The target is an anti-sigma factor antagonist from Pontibacter, possibly a single domain of it.

Target sequence: MKKKTEEYSAQDFLVKVEQLDKVAVIRLAGELDANTAVAADDALSKAVMAAFEYLLIDCQDLRYISSAGVGVLLSSLHACTEKKIQIIFCGLQPKIKNVFAILGLENIITQTATREEALQYAASSAKPPLK

Starting minibinder sequence: MSRRELIEREERFRERSERAVTRAFLRILRELNPEGRRSDEELRARARRLARRFRGMSRDEMEEFLREVRGQ

Computed backbone of the complex, before any changes:
């Protein structure tokens, strides 16, 4: 299986995109705010276009999110829904998890504590046969 | 990247983001309007206004704003 890796970094912010089999893995680190949102949106949009079945957003090192950052993640969620890609968030820090909860997203998105749990979730999920 | 390309990328982001945030607020407003007190057109207009106000907020400002939206 081929692994593709793309990376964007700017002062105190990193987006790294990897393709692992049927899962596109995006790692966000640092601060996702008005200064980094446009580049993050561009990278995430490309990752969604390349994804097959799952998009995993690893947030364990994401320390801060502003309204611009929320816009990026909501845009990715919508794009995944349209393409029938299942989105999984892992490692959300408590302050960011609170923002998601108030937005009513807990019942819409899959969340796991760790990247490994998210990958296990994706690997264990059966897809119905399509005829 | 040219200056023109950067401007276009920022515009695409703003448009996509405002639409996505509007959808999120519309979902919230529909939950808060179970008896149909406001029309769907009114909810969509309000969601767009909330999305525009939501722009430019820090994390703490977002939490306060979102609580106000849900308390109404």
């Amino acid at each position: 299986m081929k692994k593709k890796t793309e990376e964007y970094s700017a002062q105190d912010f990193l987006v790294k995109v990897e393709q692992l089999d049927k899962v596109a893995v995006i790692r966000l680190a640092g601060e996702l705010d008005a200064n980094t949102a446009v580049a993050a949106d561009d990278a995430l949009s490309k990752a969604v276009m390349a994804a097959f079945e799952y998009l995993l957003i690893d947030c364990q090192d994401l320390r801060y999110i502003s309204s611009a950052g929320v816009g990026v993640l909501l845009s990715s969620l919508h794009a995944c829904t349209e393409k029938k890609i299942q989105i999984i968030f892992c490692g959300l820090q408590p302050k960011i998890k609170n923002v998601f909860a108030i937005l009513g997203l807990e019942n819409i998105i899959t969340q796991t504590a760790t990247r490994e749990e998210a990958l296990q979730y994706a690997a264990s999920s059966a897809k119905p046969p399509l005829k | 990247m040219s200056r023109r390309e950067l401007i276009e990328r920022e515009e695409r982001f703003r448009e996509r983001s405002e639409r996505a945030v509007t959808r999120a607020f519309l979902r919230i407003l529909r939950e808060l309007n179970p008896e149909g007190r406001r029309s769907d057109e009114e909810l969509r207009a309000r969601a767009r206004r909330l999305a525009r106000r939501f722009r430019g907020m820090s994390r703490d400002e977002m939490e306060e704003f979102l609580r106000e939206v849900r308390g109404q």

Every structure and outcome here is a prediction drawn from a modelled interface, not a measurement.

The first variant is R70I. In the binder's third helix, R70 lies against the target's I102 and hydrogen bonds to its backbone. The variant comes out far behind in the prediction, and the starting design stays the parent. It has no reliable docked position, so its contacts can't be read. Isoleucine's side chain cannot donate a hydrogen bond, which may be what matters here.

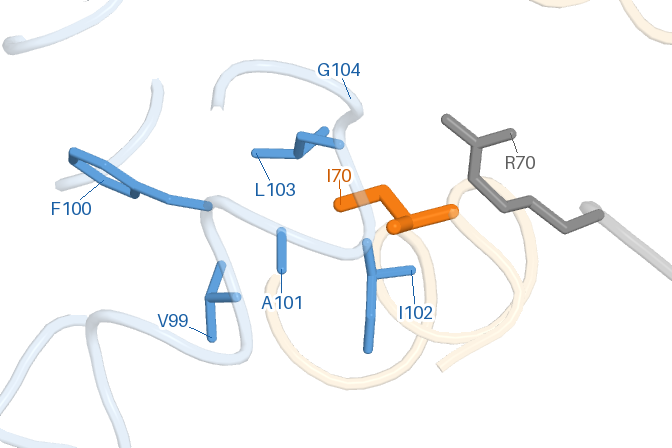
R70I is overlaid on the parent's pose near the target's I102 and L103, with the old side chain in gray, the new one in orange and target residues in blue. Only one of the repeated predictions is pictured each time, with dashes for its possible hydrogen bonds; the text counts only contacts that most of the models share.

F54T changes a residue in the binder's second helix that rests against the target's S67 and V70 and makes a backbone hydrogen bond with S67. Predicted affinity is much lower, and the change is dropped. The binder can no longer be placed with confidence. Threonine is far smaller than phenylalanine and less suited to a helix, so both the packing and the local backbone shape could suffer.

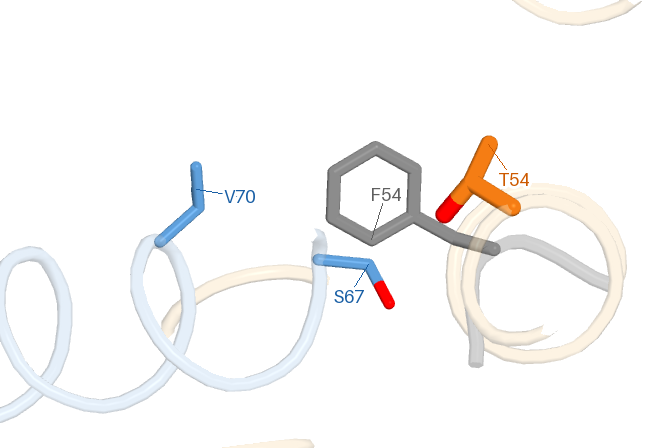
F54T is overlaid on the parent's pose beside the target's S67 and V70.

F13W enlarges an aromatic residue in the binder's first helix, where F13 contacts the target's A37, V38, D41 and V72. The modelled interaction gets weaker, so F13 stays. Tryptophan keeps those neighbors and also reaches the target's A68, but binder R9 loses contact with target D42, and binder R16 loses its hydrogen bond to target S45. The larger ring probably nudges the helix enough to cost more than it adds.

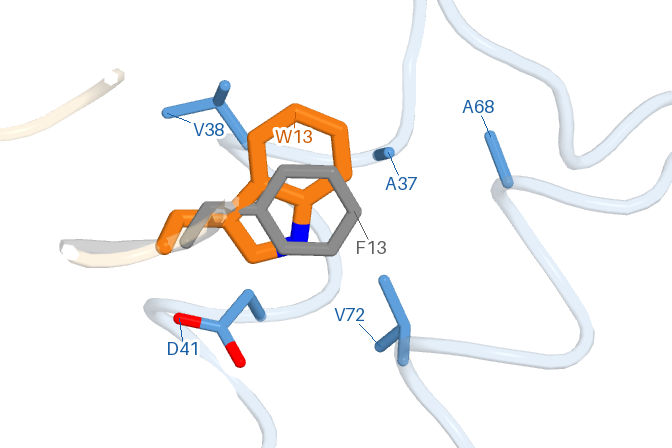
F13W is shown with the target's A37, V38, D41, A68 and V72.

One turn along is R16S. The binder's R16 forms a salt bridge with the target's D41, a hydrogen bond to S45 and a backbone hydrogen bond with S75. This change is computed to be strongly unfavorable and is not kept. The binding mode becomes uncertain. Serine has neither the charge to pair with aspartate nor the reach to span these partners, a likely explanation for the drop.

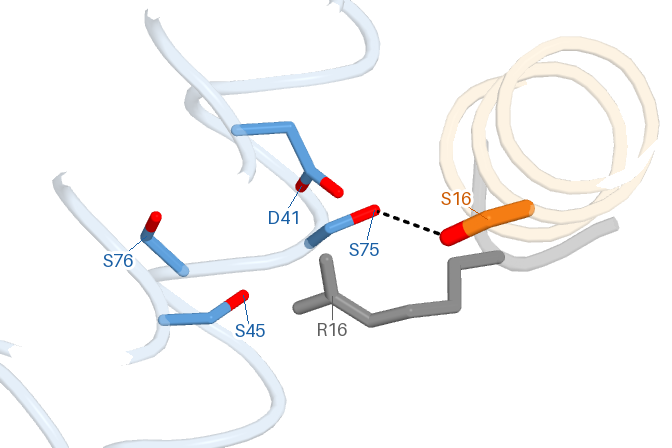
R16S is shown with the target's D41, S45, S75 and S76.

E63V replaces a glutamate in the binder's third helix that sits against the target's V99. The variant comes out ahead in the prediction and becomes the parent. The valine contacts the target's I102 instead. With V99 and I102 making this part of the target hydrophobic, a compact, uncharged side chain is plausibly easier to accommodate than a carboxylate that prefers water.

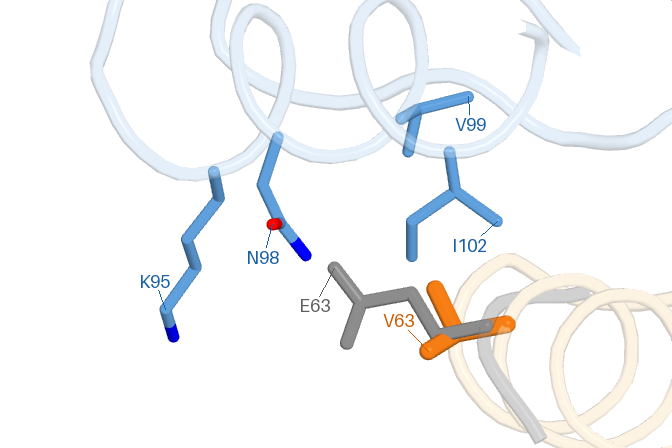
E63V is shown with the target's K95, N98, V99 and I102.

L50V, made on the E63V parent, shortens a residue in the binder's second helix that has no consistent contact with the target. The modelled interaction gets much weaker, and leucine stays. No dependable pose emerges, and the interface contacts don't explain why. One possibility is that L50 supports the binder's own fold, which a shorter residue with a lower helix preference could disturb.

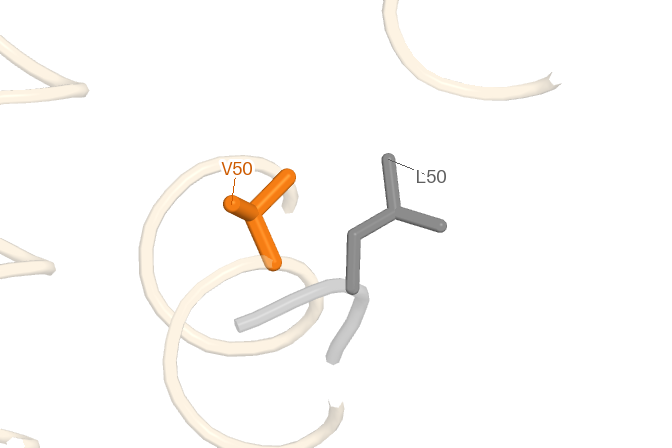
L50V is shown with no target residue close enough to be drawn.

R70W puts a large aromatic in place of the binder arginine that touches the target's I102 and hydrogen bonds to its backbone. Predicted affinity falls sharply, so the parent is unchanged. As with isoleucine, the docking is too uncertain to interpret. Tryptophan does have a hydrogen bond donor, but it is fixed in a rigid ring. The two results suggest that this spot suits a long, flexible side chain with a polar tip, and that hydrophobic bulk is no substitute.

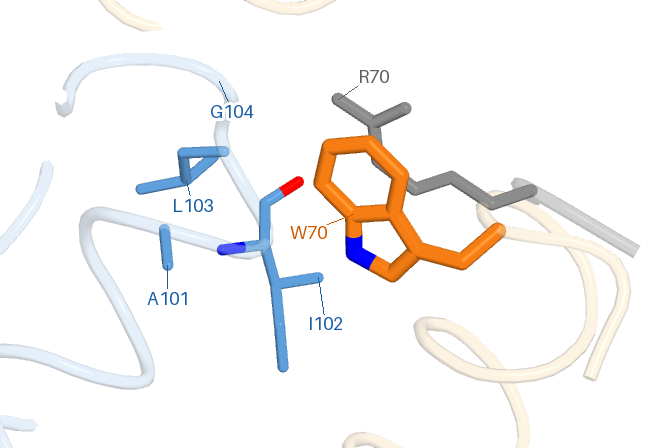
R70W is overlaid on the parent's pose near the target's A101, I102, L103 and G104.

R9I sits early in the binder's first helix, where R9 lies against the target's V38 and D42. The prediction is essentially unchanged, and the change is not carried forward. Isoleucine only grazes V38. Since giving up the D42 contact costs nothing apparent, this arginine seems to contribute little, perhaps because it lies at the edge of the interface.

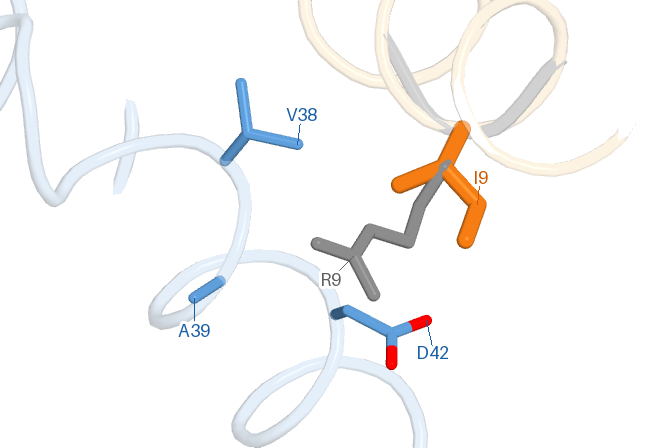
R9I is shown with the target's V38, A39 and D42.

G56R adds a side chain in the loop between the binder's second and third helices, where G56 makes a backbone hydrogen bond with the target's S67. It comes out behind in the prediction, so glycine remains. The arginine makes only a faint contact with S67, and the neighboring binder residue R55 picks up a backbone hydrogen bond to that serine. Glycine allows backbone angles that other residues find costly, so the loop may be rearranging into a poorer fit.

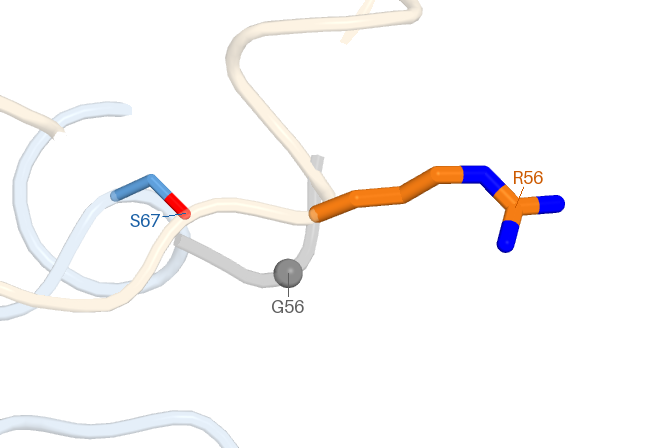
G56R is shown beside the target's S67.

R59Y is near the start of the binder's third helix. R59 makes a backbone hydrogen bond with the target's Y64 and lies against Y64 and K95, which puts its positive charge close to the lysine's. Predicted affinity is higher, and E63V/R59Y becomes the parent. Tyrosine retains those contacts, extends to the target's V99, and hydrogen bonds to N98 and the backbone of K95. The gain likely combines relief from charge repulsion with a ring that packs well and a hydroxyl that finds polar partners.

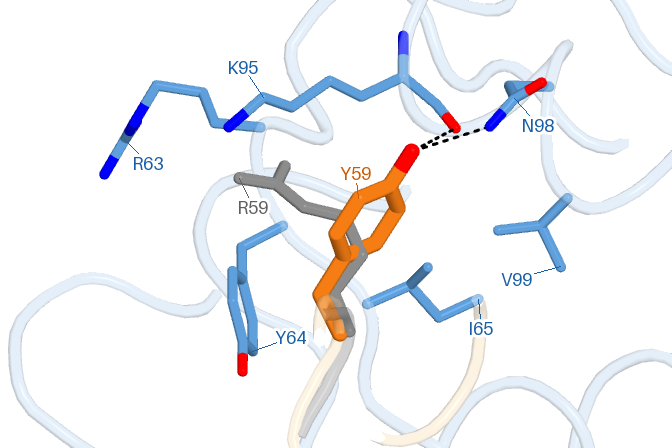
R59Y is shown with the target's Y64, I65, K95, N98 and V99.

R55E reverses a charge in the binder's loop, at a residue that only brushes the target's S67. The modelled interaction stays about as strong, and the parent keeps R55. Glutamate has the same marginal contact with S67. The side chain probably faces mostly into solvent, where the sign of its charge makes little difference.

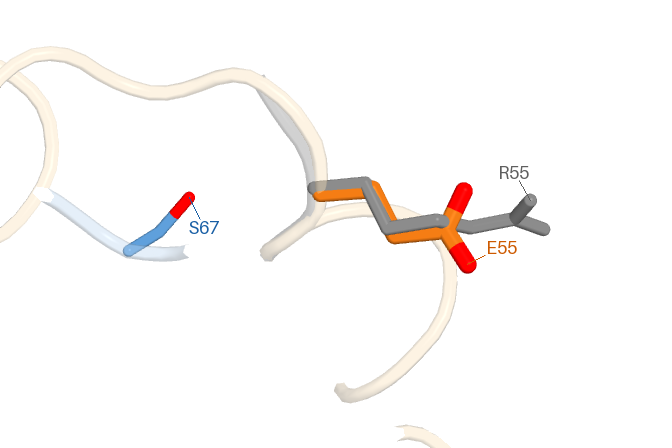
R55E is shown beside the target's S67.

L66K introduces a charge in the binder's third helix, where L66 nestles against the target's I102 and L103. The change is computed to be unfavorable and is discarded. Lysine still touches I102 but not L103, which gains a contact with binder F25. In the binder's first helix, S17 loses a backbone hydrogen bond with target S75, A20 loses contact with that same serine, and A24 comes away from target L74. A charged group probably fits this hydrophobic patch poorly, with effects that spread across the interface.

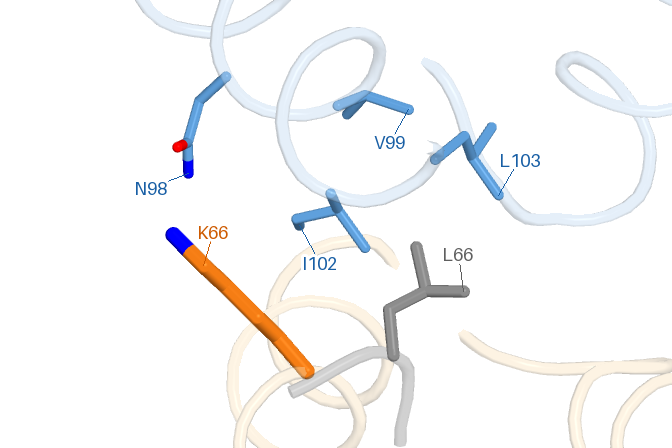
L66K is shown with the target's N98, V99, I102 and L103.

E15R is another charge reversal, at a position in the binder's first helix with no regular target contact. It comes out level with the parent in the prediction and is not adopted. Arginine finds no lasting partner on the target either. Both residues are comfortable on an exposed helix surface, which is presumably all this position requires.

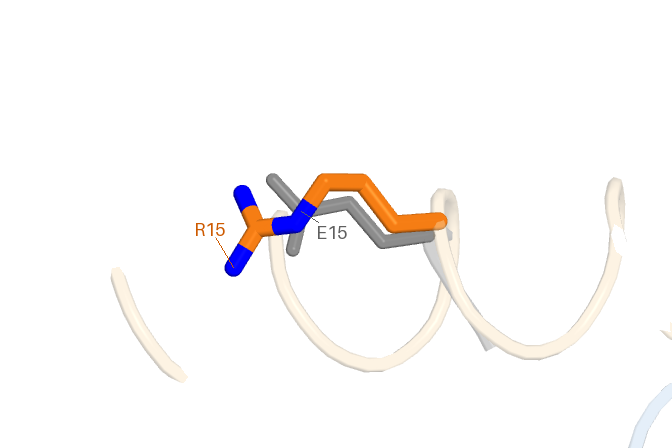
E15R is shown with no target residue near enough to be drawn.

Y59K replaces the binder tyrosine that contacts the target's Y64, K95 and V99, with hydrogen bonds to N98 and the K95 backbone and a backbone hydrogen bond with Y64. The modelled interaction gets weaker, so Y59 is retained. Lysine holds on to Y64 alone, including the backbone bond, and binder S17 loses its backbone hydrogen bond with target S75. Both arginine and lysine trail tyrosine here, consistent with a site beside the target's K95 that prefers a neutral, polar aromatic to a positive charge.

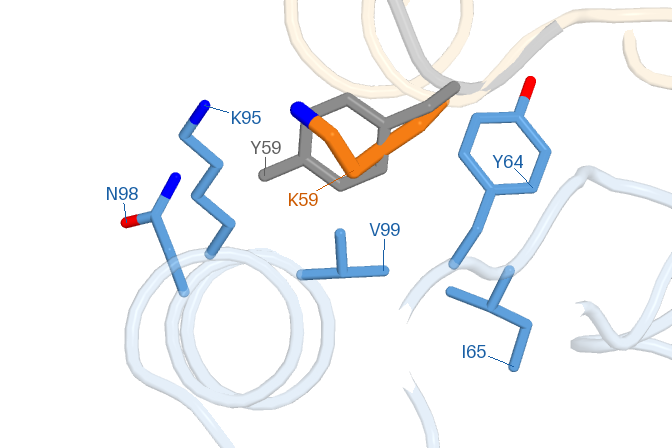
Y59K is shown with the target's Y64, I65, K95, N98 and V99.

R27N shortens a residue in the binder's first helix. In the current parent, R27 touches the target's I108 and hydrogen bonds to the backbone of L103. Predicted affinity hardly moves, and the parent stands. Asparagine has no persistent contact with the target, so the arginine's interactions appear dispensable. The contrast with binder R70 is useful, because both arginines hydrogen bond to the target's backbone, and the contacts alone don't reveal which one is sensitive.

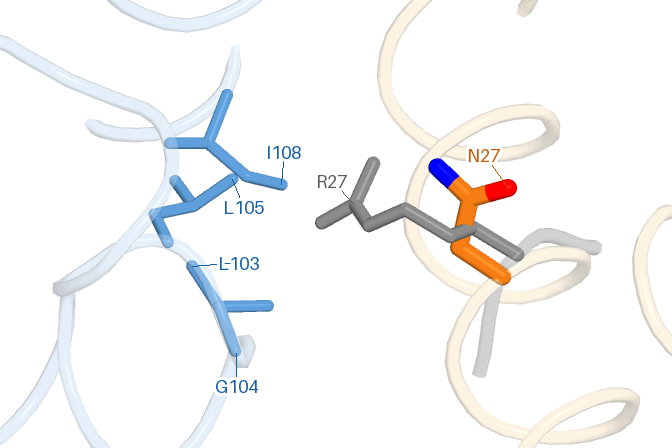
R27N is shown with the target's L103, G104, L105 and I108.

L66Q places a polar but neutral side chain where the binder's leucine meets the target's I102 and L103. This variant falls behind in the prediction, and L66 stays. Glutamine contacts only I102, while binder F54 gains a contact with L103. Binder R27 loses its hydrogen bond to the target's L103 backbone, and binder R70 loses both its hydrogen bond and its packing with I102. Because glutamine and lysine each give up L103, the problem is likely the loss of leucine's branched hydrophobic shape, and not simply charge.

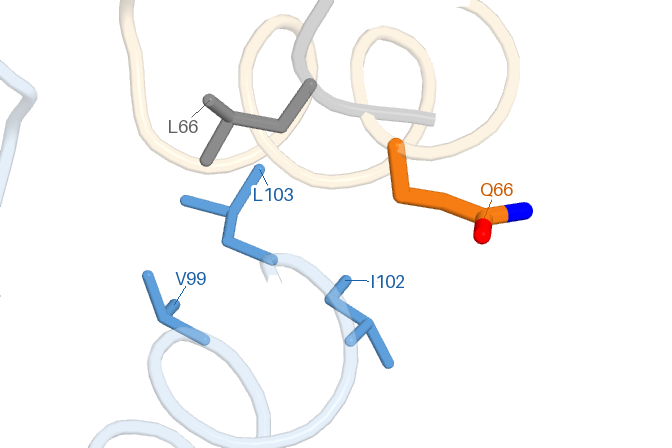
L66Q is shown with the target's V99, I102 and L103.

V63T swaps a methyl for a hydroxyl at a binder position that, in this parent, only lightly contacts the target's N98, V99 and I102. The change is computed to be neutral, so valine is kept. Threonine sits against I102. That it does about as well as valine suggests that the earlier gain came from replacing the long, charged glutamate with something compact and neutral, more than from hydrophobicity as such.

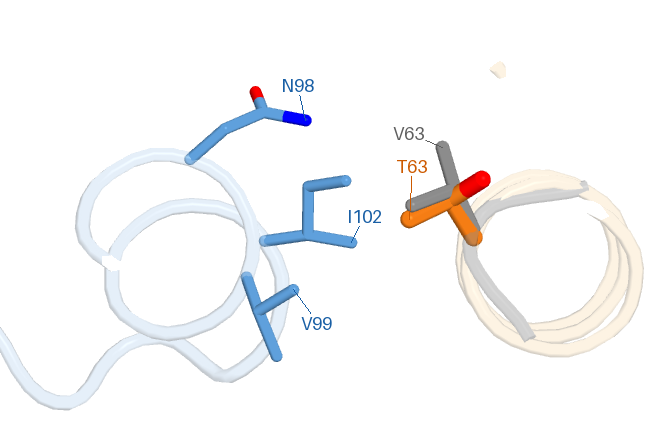
V63T is shown with the target's N98, V99 and I102.

E10Q removes a negative charge from the binder's first helix, where E10 rests on the target's V38. There is no real difference in predicted affinity, and E10 remains. Glutamine makes the same contact. The two side chains are nearly the same shape, so the contact probably depends on their shared carbon stem and not on the charge.

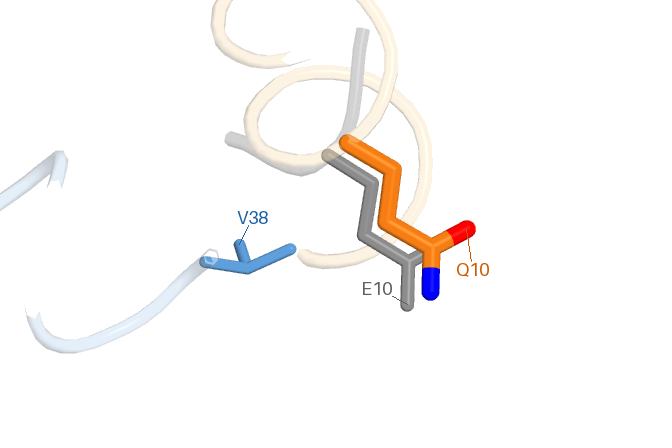
E10Q is shown beside the target's V38.

R23Q changes a residue in the binder's first helix that lies against the target's H78 and hydrogen bonds to it. The modelled interaction is about as strong as before, and the change is left out. Glutamine only skims H78. The arginine's hydrogen bond may be worth little because it is exposed to water, which can satisfy the same groups.

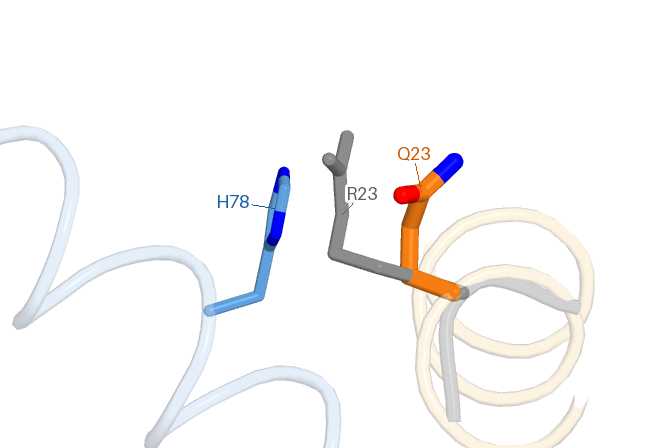
R23Q is shown beside the target's H78.

The best design overall is R59Y/E63V, which comes out far ahead of the starting design in the prediction and has a confidently modelled interface.

Final sequence: MSRRELIEREERFRERSERAVTRAFLRILRELNPEGRRSDEELRARARRLARRFRGMSYDEMVEFLREVRGQ

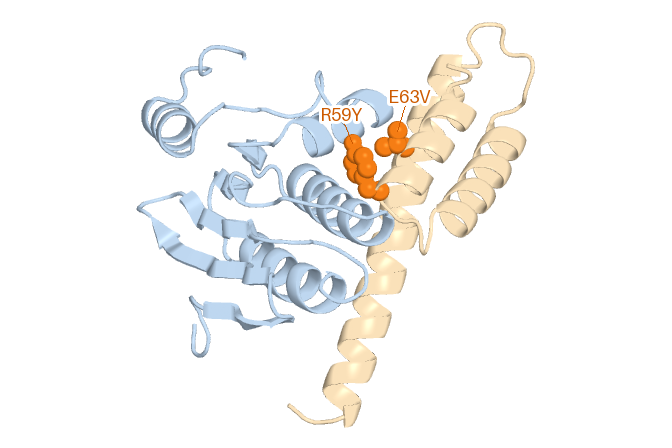
The whole final complex is shown with the target in pale blue, the binder in pale orange and the side chains changed by R59Y/E63V as orange spheres.

Against this target, the predictions favor a binder whose third helix matches the surface running from the target's K95 to L103. Binder position 59 does best with tyrosine, which packs among the target's Y64, K95 and V99 while hydrogen bonding to N98 and the K95 backbone. Position 63 suits a compact, neutral residue such as valine or threonine. Position 66 favors hydrophobic leucine against the target's I102 and L103, and position 70 favors arginine reaching the I102 backbone.

Elsewhere, the predictions favor keeping binder R16 paired with target D41, and a phenylalanine at binder position 13 among the target's A37, V38 and V72. Around the target's S67, they favor the binder's F54 ring and the glycine at loop position 56. Binder L50 is also worth keeping despite having no consistent target contact. The binder's M57 and M62 contact the S67 region too, and A20, A24 and I28 meet the target's L74, S75 and L103, but their importance is untested. Binder positions 9, 10, 15, 23, 27 and 55 each tolerate the one substitution tried, with no predicted gain.

The changes to avoid in the binder, going by these predictions, are a positive charge at 59, glutamate at 63, polar or charged residues at 66, hydrophobic replacements at 70, extra bulk at 13 or 56, and smaller side chains at 16, 50 or 54.